# Substitutions in an antibody Fv against the toxin CcdB

An aspartate on a loop of the bacterial toxin CcdB meets the starting antibody in two ways: its side chain forms a salt bridge, and its backbone forms a hydrogen bond. Hydrophobic side chains and a glycine-containing loop lie nearby. All structures and binding effects described here are computed, not measured.

Target sequence: MSRLNVFKNPDGAGYLLDVQADLLDHLNTRVVVPLLPLNDAPLPAKTLNPVFELEGESVAMVTQFLAAVPASLLRTPVTTLEARRGDITAALDLLFHGF

Starting Fv: VH: EVQLVESGGGLVQPGGSLRLSCAASGFILSDHLINWVRQAPGKGLEWVGEIRRKLAGSTTHYAESVKGRFTISRDDSKNSLYLQMNSLKTEDTAVYYCARLRNPVPSGGDPDYPKSPWGQGTTVTVSS VL: DIVMTQTPLSLSVTPGQPASISCKSSQSLAKFMGKSSLNWVLQKPGQSPQRLIYEASTRDSGVPDRFSGSGSGTDFTLKISRVEAEDVGVYYCMQTRKGATFGQGTKLEIK

Computed backbone of the complex, before any changes:
Amino acid sequence: MSRLNVFKNPDGAGYLLDVQADLLDHLNTRVVVPLLPLNDAPLPAKTLNPVFELEGESVAMVTQFLAAVPASLLRTPVTTLEARRGDITAALDLLFHGF
Amino acid sequence: EVQLVESGGGLVQPGGSLRLSCAASGFILSDHLINWVRQAPGKGLEWVGEIRRKLAGSTTHYAESVKGRFTISRDDSKNSLYLQMNSLKTEDTAVYYCARLRNPVPSGGDPDYPKSPWGQGTTVTVSS
Amino acid sequence: DIVMTQTPLSLSVTPGQPASISCKSSQSLAKFMGKSSLNWVLQKPGQSPQRLIYEASTRDSGVPDRFSGSGSGTDFTLKISRVEAEDVGVYYCMQTRKGATFGQGTKLEIK
């Protein structure tokens, strides 16, 4: 289990982005943020909701919808967003710290 | 007061073509996924196709019964969408509605999210 | 394609009595955060369709609370606790997960 891995949502459209630290990978839950197709997503806010290209589709990180899921839901990642770590960190910082 | 108004229905021969229009007021049409739905006389509702939001690339999808014959397009400057119907068959006879059936997930405070306007419909009759 | 199967196709109800309509989908309609892409639509005689319920259980604005929706996954139910004369029409379930598809419709009549 690695932070910033992306998984398909098993029960719906879009993806789940794992934002939980690797140090905490023994817990039974992971904190994830939904990545929603732009057709379904709220209008993306600049810093809060970065847009990524995944599997030929534009998705928005809906940071304000973060949730804990059972770790068992996160099986095989489709990709990682390590290359976009800065954008993801900025979104989480805005949510929790206001900047 | 969001509104959709269809027009362009009429009588047409099999094999003919017809273009329906749908004008929106009270909201920006290109911000929403919009559908065409039809209802043959005495029958239930049948989805025809959709056009996606502009920010999602304005892609279109169609029911198998109309794929290859019908084309959905949108003119943002007129806040209108169109259904171009070619190679019409008698089974295409119906009242045609444009409708907003699916809304994006709201981030909060969006007054348009709960609304699902349907037009009044326009009648297409395909007969020889 | 997602197939929507509605039962019954017709109901005849005495005013003041309850009514219940079942809708089954060929695929799960679950979407994000426990919501379902399942809607109930009413077409009153001579009128355009209008949505009553979205996300399986949320009533549209102006819809009386005698209407309630329930269910998740593939099995959904619309209930009318006390049918009134104004409730006459055809009720459709509609999925909006992939395109849209409608059930066959349930015609509600007053006895």
């Amino acid at each position: 289990m690695s932070r910033l891995n992306v998984f398909k949502n098993p029960d719906g459209a879009g993806y789940l982005l794992d934002v939980q630290a690797d140090l905490l990978d023994h817990l039974n839950t992971r904190v994830v943020v939904p990545l929603l197709p732009l057709n379904d997503a709220p209008l993306p806010a600049k810093t809060l909701n970065p847009v990524f290209e995944l599997e030929g589709e534009s998705v928005a990180m809906v940071t304000q919808f973060l949730a804990a899921v059972p770790a068992s839901l996160l099986r095989t990642p489709v990709t990682t967003l390590e290359a976009r770590r800065g954008d993801i960190t900025a979104a989480l910082d805005l949510l929790f710290h206001g900047f | 007061e969001v509104q959709l108004v269809e027009s362009g229905g009429g009588l047409v021969q099999p094999g003919g073509s017809l273009r329906l229009s749908c004008a929106a007021s009270g909201f920006i049409l290109s911000d929403h996924l919009i559908n065409w739905v039809r209802q043959a006389p005495g029958k239930g509702l049948e989805w025809v196709g959709e056009i996606r939001r502009k920010l999602a690339g304005s892609t279109t999808h169609y029911a198998e019964s109309v794929k290859g014959r019908f084309t959905i397009s949108r003119d943002d400057s007129k806040n209108s969408l169109y259904l171009q119907m070619n190679s019409l068959k008698t089974e295409d006879t119906a009242v045609y509605y444009c409708a907003r059936l699916r809304n994006p997930v709201p981030s909060g405070g969006d007054p348009d999210y709960p609304k699902s306007p349907w037009g009044q419909g326009t009648t297409v009759t395909v007969s020889s | 394609d997602i197939v929507m199967t509605q039962t019954p196709l017709s109901l005849s109800v005495t005013p003041g009595q309850p009514a219940s309509i079942s809708c089954k989908s060929s695929q799960s309609l679950a979407k994000f955060m426990g919501k379902s892409s399942l809607n109930w639509v009413l077409q009153k005689p001579g009128q355009s369709p209008q949505r009553l319920i979205y996300e399986a259980s949320t009533r549209d604005s102006g819809v009386p609370d005698r209407f309630s929706g329930s269910g998740s996954g593939t099995d959904f139910t619309l209930k009318i606790s006390r049918v009134e004369a104004e409730d006459v029409g055809v009720y459709y379930c509609m999925q909006t997960r992939k395109g849209a598809t409608f059930g066959q419709g349930t015609k509600l009549e007053i006895k």

Antibody residues are marked HC (heavy chain) or LC (light chain), and unmarked residues belong to CcdB. Numbering is sequential along each chain.

## HC Leu55Gln and HC Arg102Gln

HC Leu55 in CDR-H2 rests against Leu38, and HC Arg102 in CDR-H3 forms the salt bridge with the loop aspartate, Asp40. With glutamine at both positions, the candidate ranks far lower than the starting design and has no reliable bound model. Losing the hydrophobic contact, the charge pair or both could be responsible.

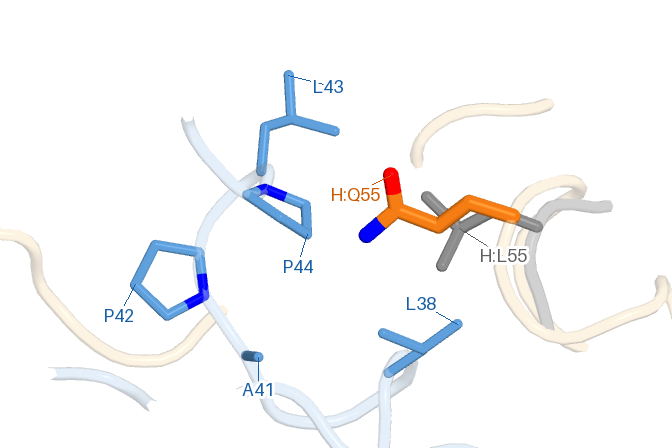
HC Leu55Gln near Leu38, Leu43 and Pro44, with the old side chain in gray, the new one in orange and target residues in blue. Each close-up shows one of several predicted models, with close polar atoms joined by dashes; the description keeps to bonds found in a majority of the models.

## HC Val105Ile and LC Phe32Ser

HC Val105 in CDR-H3 shares a backbone hydrogen bond with Asp40 and contacts Pro42 and Phe65, while LC Phe32 in CDR-L1 lies against Pro34 and Phe65. This pair of substitutions heavily underperforms the starting design in silico. The antibody cannot be placed with confidence. Isoleucine may crowd its site, or serine may leave hydrophobic surface uncovered.

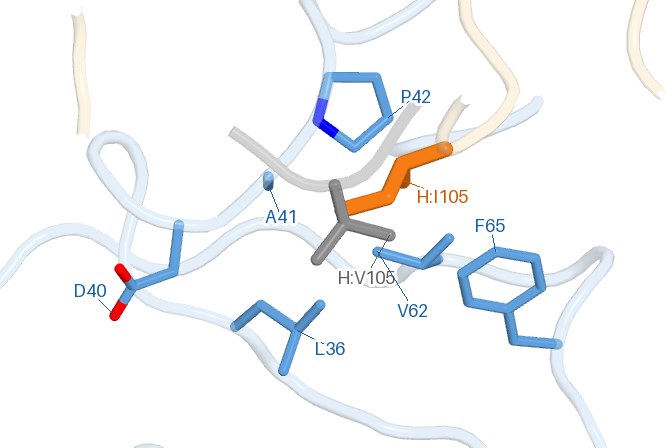
HC Val105Ile beside Leu36, Asp40, Pro42 and Phe65.

## HC Asp110Glu and LC Arg97Tyr

HC Asp110 in CDR-H3 has no lasting contact with the target, and LC Arg97 in CDR-L3 lies against Gly12. The candidate ranks higher than the starting design, and both substitutions carry forward.

HC Glu110 only brushes Pro42, and LC Tyr97 grazes Gly12 and Ala13. Elsewhere, LC Lys31 settles against Ala13, bonds to its backbone and forms a salt bridge with Asp40, while LC Phe32 leaves Phe65. The benefit may therefore be indirect, and it cannot be assigned to either substitution.

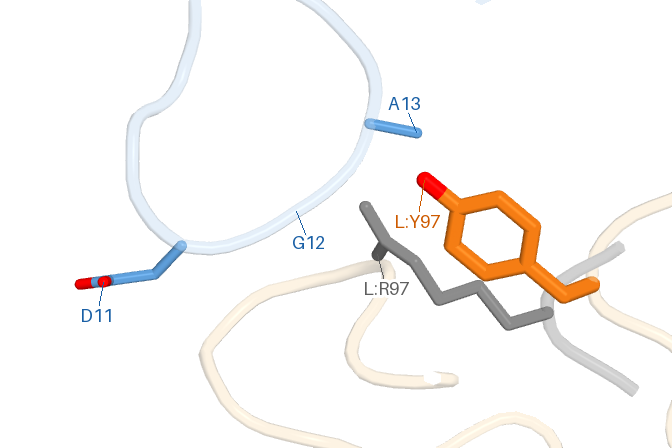
LC Arg97Tyr next to Asp11, Gly12 and Ala13.

## HC Arg52Ser

HC Arg52 in CDR-H2 presses against Asn39. Serine outperforms it in silico and is kept.

The new side chain scarcely reaches Asn39, which also loses its contact with HC Ala56 and a hydrogen bond from HC Arg53. LC Phe32 shifts from Ala13 to Pro34 and Phe65. Removing a bulky, charged residue may ease crowding, though these mixed contact changes do not clearly explain the gain.

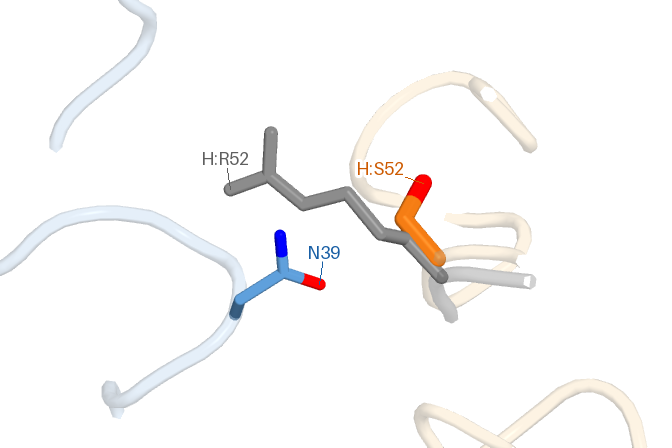
HC Arg52Ser beside Asn39.

## HC Pro104Ser and LC Tyr97Ile

HC Pro104 in CDR-H3 sits against Asp40, and LC Tyr97 skims Gly12 and Ala13. The doubly substituted candidate ranks far lower than the best design so far and is dropped. No dependable complex emerges. Proline restricts the backbone and may hold CDR-H3 in shape, but losing the tyrosine could also matter.

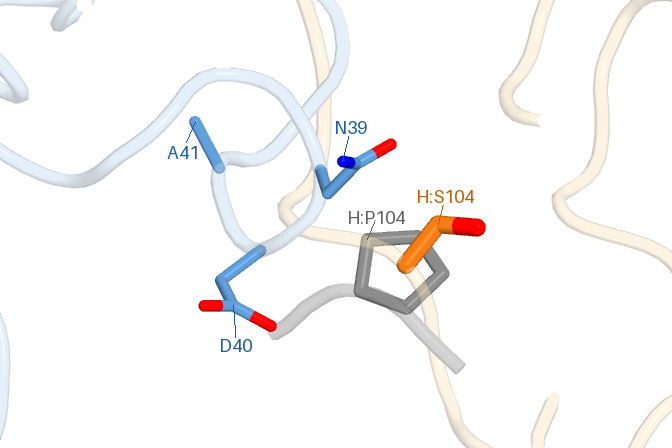
HC Pro104Ser near Asn39, Asp40 and Ala41, with the variant laid onto the earlier design's pose.

## HC Glu110Phe and LC Lys31His

HC Glu110 lightly touches Pro42, while LC Lys31 in CDR-L1 engages Ala13 and pairs its charge with Asp40. In silico, this candidate underperforms by a wide margin.

LC His31 keeps the Ala13 interactions and touches Asp40 without a salt bridge, and HC Phe110 finds no stable contact. Histidine is shorter than lysine and mostly neutral, so the lost charge pair is a plausible cause, although the phenylalanine may contribute.

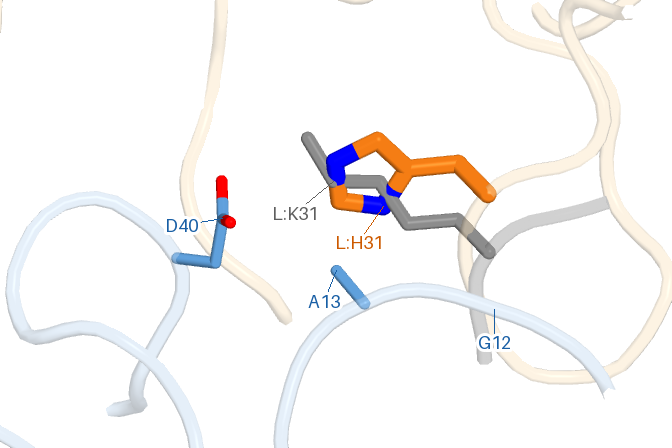
LC Lys31His with Gly12, Ala13 and Asp40.

## LC Ala30Val

LC Ala30 in CDR-L1 makes glancing contact with Asp11, Gly12 and Ala13. The valine candidate ranks higher and becomes the best design so far.

Valine itself only grazes Asp11 and Gly12. However, LC Phe32 moves from Pro34 and Phe65 to Ala13 and Pro37, and HC Ala56 regains Asn39. The branched side chain may act by adjusting how CDR-L1 sits.

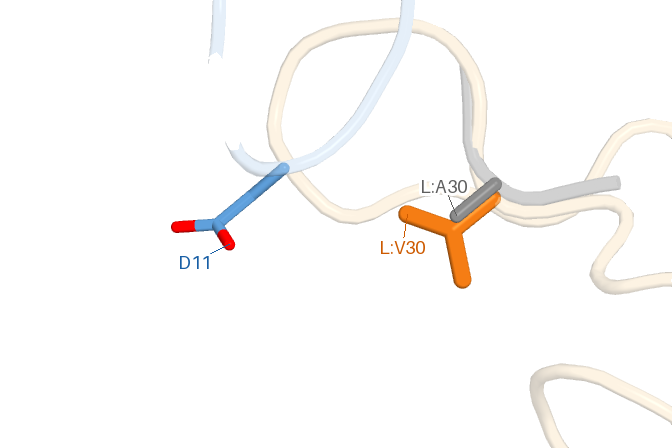
LC Ala30Val beside Asp11.

## LC Phe32Leu

LC Phe32 now nestles among Ala13, Leu36, Pro37 and Asp40. Leucine ranks lower, so phenylalanine stays. The smaller side chain retains only Ala13 and Asp40, while HC Ala56 loses Asn39 and HC Val105 loses Leu36. Hydrophobic character alone seems insufficient where a broad ring can span the site.

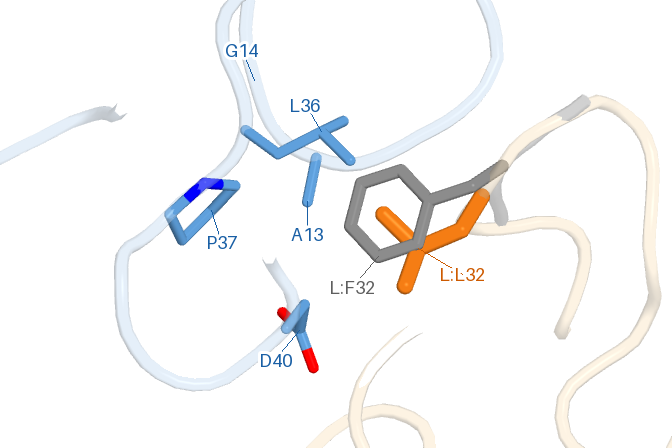
LC Phe32Leu among Ala13, Leu36, Pro37 and Asp40.

## HC Glu110Trp

HC Glu110, at the fringe of the interface by Pro42, is here replaced on its own. The candidate underperforms in silico and is set aside. Tryptophan makes no persistent contact, and HC Ser107 exchanges packing against Gln64 for a hydrogen bond to it. The contacts do not explain the decline.

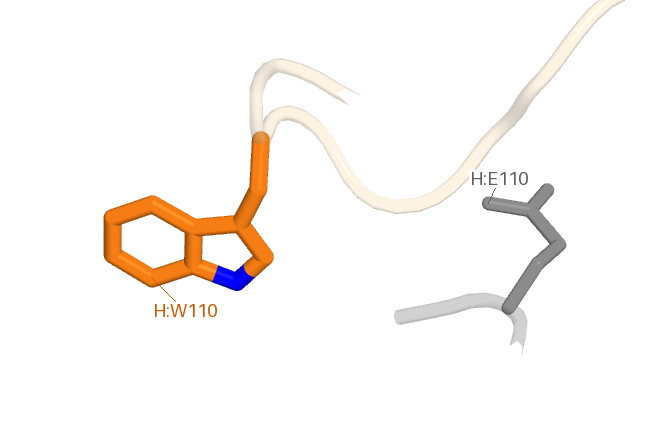
HC Glu110Trp, with the old binder laid onto the new pose and no target residue close enough to draw.

## HC Leu55Val and HC Gly109Leu

HC Leu55 contacts Leu38, whereas HC Gly109 in CDR-H3 has no regular partner on the target. Together, the substitutions rank lower, and neither is kept.

HC Val55 meets Leu43 instead, HC Leu109 gains no steady partner, and HC Ser107 loses its packing against Gln64 and Phe65. Valine's shorter reach or the loss of glycine's flexibility could account for the result.

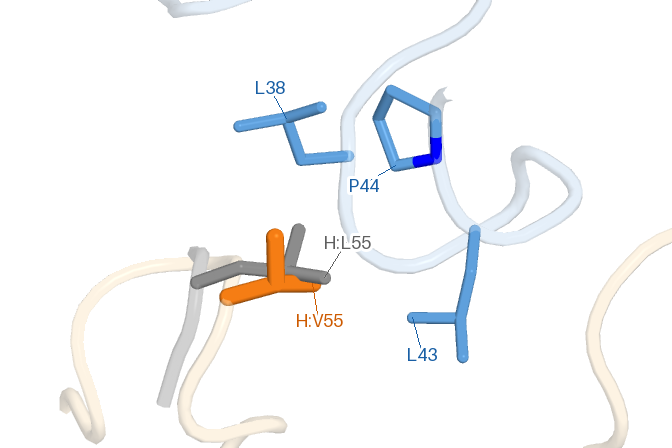
HC Leu55Val near Leu38, Leu43 and Pro44.

## HC Pro106Gly

HC Pro106 in CDR-H3 makes only faint contact with Pro42 and Phe65. With glycine, the candidate ranks far lower than the best design so far.

Glycine still grazes Phe65 and HC Val105 gains packing against Asp40, but HC Ser107 no longer rests on Pro42, Gln64 or Phe65. The proline probably positions its neighbor by stiffening the loop.

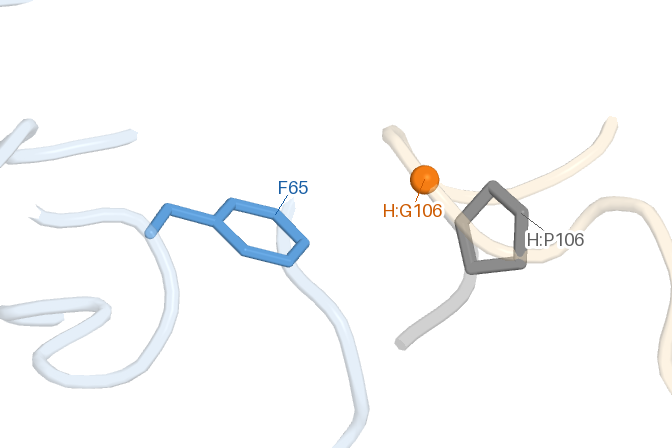
HC Pro106Gly beside Phe65.

## LC Met33Phe

LC Met33 in CDR-L1 just reaches Phe65. The phenylalanine candidate outperforms the best design so far in silico and takes its place.

The ring lies against both Pro34 and Phe65, and HC Ser107 trades its packing against Gln64 and Phe65 for a hydrogen bond to Gln64. A flat aromatic face likely suits these two target rings better than flexible methionine does.

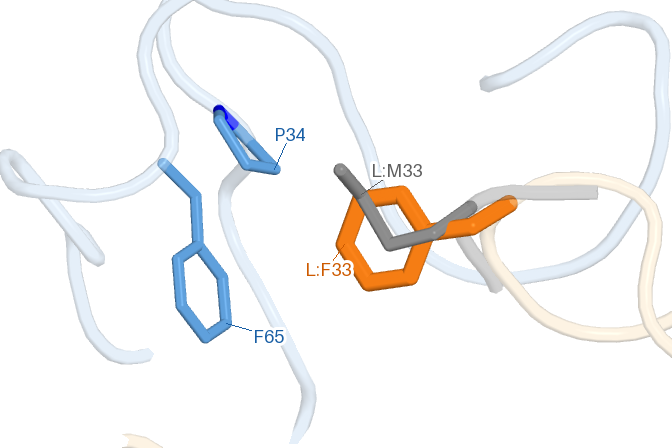
LC Met33Phe with Pro34 and Phe65.

## HC Val105Glu

HC Val105 now contacts Leu36 and Phe65 while bonding to the Asp40 backbone. Glutamate ranks lower and is not adopted.

The hydrogen bond and the Leu36 contact survive, and HC Pro104 gains contact with Asp40, but the Phe65 contact disappears. A carboxylate is probably ill suited to a hydrophobic spot beside an acidic residue.

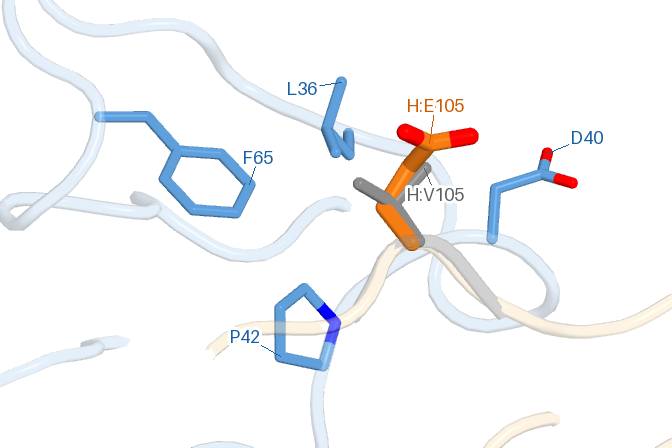
HC Val105Glu among Leu36, Asp40, Pro42 and Phe65.

## LC Phe32Glu

Glutamate replaces the ring of LC Phe32, which touches Ala13, Leu36, Pro37 and Asp40. This candidate underperforms sharply in silico.

LC Glu32 keeps only Leu36. Although HC Pro104 gains Asp40, HC Val105 loses Leu36 and LC Lys31 loses its backbone bond to Ala13. Negative charge near Asp40, added to the loss of the ring, may explain why the penalty is larger than with leucine.

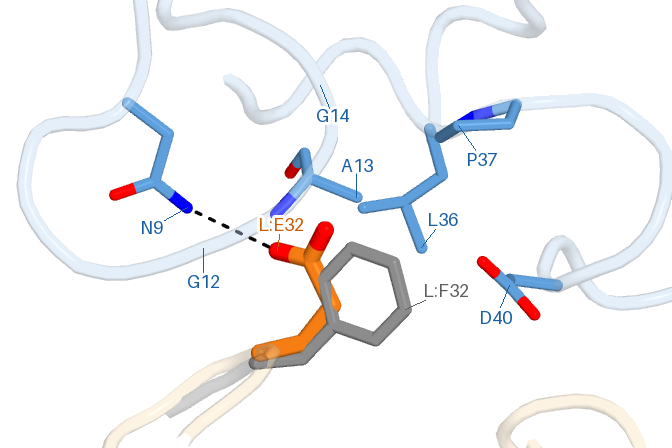
LC Phe32Glu near Ala13, Leu36, Pro37 and Asp40.

## HC Ser52Asn

HC Ser52 has only marginal contact with Asn39. The asparagine candidate ranks lower, leaving serine in place.

Asparagine both touches Asn39 and hydrogen-bonds to it, so added contact does not ensure a higher rank. Since serine also outranks arginine here, the position may simply favor a small side chain.

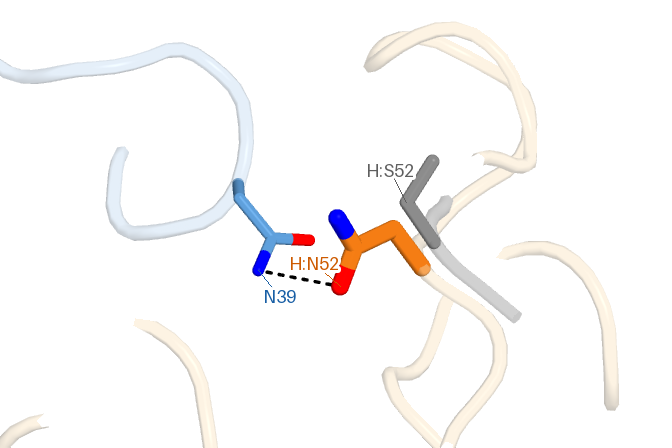
HC Ser52Asn beside Asn39.

## LC Phe33Ile

LC Phe33 covers Pro34 and Phe65. Substituting isoleucine gives a candidate that ranks far lower.

Isoleucine leaves that patch and merely brushes Asn9 and Val69. LC Phe32 loses Ala13 and Pro37, and HC Val105 loses Leu36, though HC Pro104 picks up Asp40. As the comparison with methionine suggests, ring shape seems to matter, perhaps also for seating nearby residues.

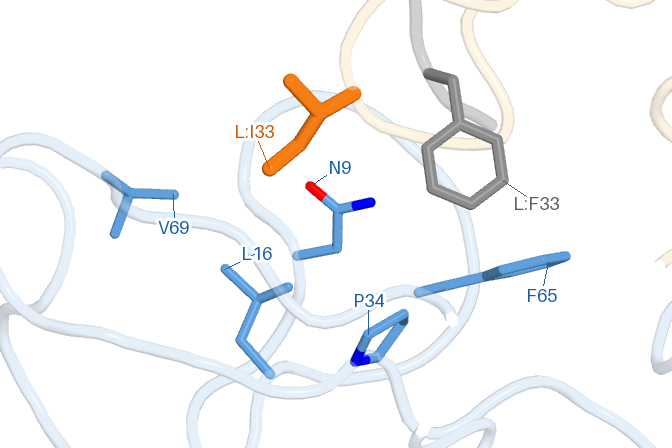
LC Phe33Ile with Asn9, Pro34, Phe65 and Val69.

## HC Arg53His and LC Val30Leu

HC Arg53 in CDR-H2 hydrogen-bonds to the backbones of Leu38 and Ala41, lies against Asn39 and bonds to it through its own backbone. LC Val30 skims Asp11 and Gly12. Changing both yields a candidate that greatly underperforms in silico.

HC His53 keeps the Leu38 bond and touches Leu38 and Leu43, but loses Asn39 and Ala41. LC Leu30 contacts Asp11, HC Leu55 slides from Leu38 to Pro44, and LC Phe33 loses Pro34. The reduced hydrogen bonding is a likely cause, but its effect cannot be separated from that of LC Leu30.

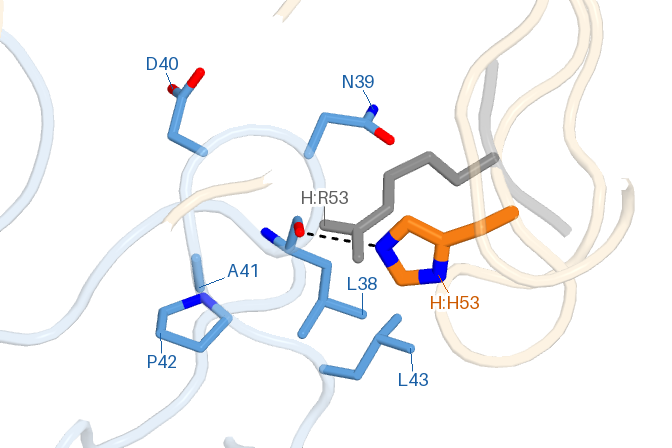
HC Arg53His near Leu38, Asn39, Ala41 and Leu43.

## HC Val105Pro

HC Val105 meets Leu36 and Phe65 with its side chain and Asp40 with its backbone. Proline ranks far lower, and valine is retained.

Of those contacts only Phe65 remains, while HC Pro104 comes against Asp40 and Ala41. Proline has no amide hydrogen to donate, which probably explains the missing backbone bond and a steeper decline than with glutamate, where that bond persists.

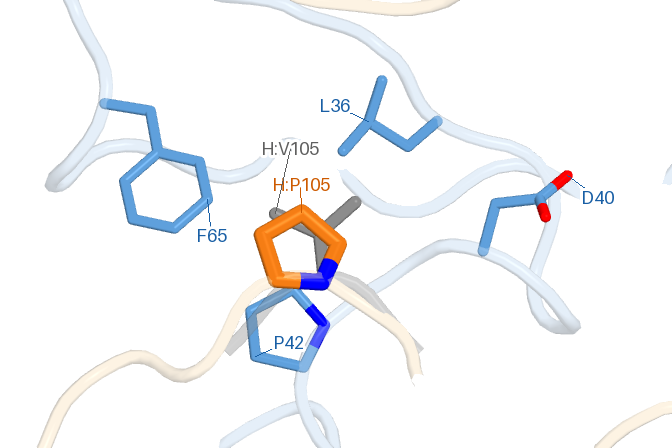
HC Val105Pro among Leu36, Asp40, Pro42 and Phe65.

## The combined substitutions

The best design overall is the LC Met33Phe candidate, which also carries HC Arg52Ser, HC Asp110Glu, LC Ala30Val and LC Arg97Tyr. It ranks far higher than the starting design, and its interface is predicted with confidence.

Final Fv: VH: EVQLVESGGGLVQPGGSLRLSCAASGFILSDHLINWVRQAPGKGLEWVGEISRKLAGSTTHYAESVKGRFTISRDDSKNSLYLQMNSLKTEDTAVYYCARLRNPVPSGGEPDYPKSPWGQGTTVTVSS VL: DIVMTQTPLSLSVTPGQPASISCKSSQSLVKFFGKSSLNWVLQKPGQSPQRLIYEASTRDSGVPDRFSGSGSGTDFTLKISRVEAEDVGVYYCMQTYKGATFGQGTKLEIK

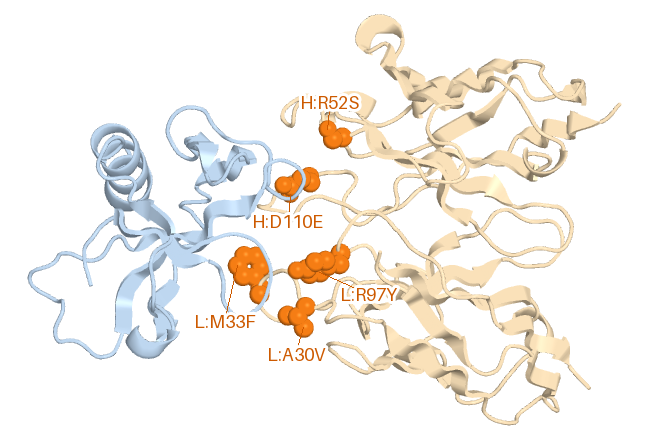
The whole final complex, with CcdB in pale blue, the Fv in pale orange and side chains that differ from the start as orange spheres.

## What the predictions favor against CcdB

The predictions favor a binder that surrounds the Asp40 loop. HC Arg102 and LC Lys31 supply long, positive side chains for its carboxylate, while HC Arg53 and the backbone of HC Val105 hydrogen-bond to the loop's main chain. The three basic residues are varied only in paired substitutions, so their individual importance is inferred. HC Leu55 and HC Ala56 cover Leu38, and HC Ser107 reaches Pro42 and Gln64.

Single substitutions give the clearest preferences: aromatic rings at LC 32 and LC 33 for the hydrophobic surface of Pro34, Leu36, Pro37 and Phe65, and at HC 105 a compact nonpolar residue with a free backbone amide. Positions with little direct contact also count, with small serine favored at HC 52, valine at LC 30 and rigid proline at HC 106.

The computed rankings argue against acidic side chains at LC 32 or HC 105, aliphatic replacements for either ring, proline at HC 105, glycine at HC 106, larger residues at HC 52 and a bulky aromatic at HC 110.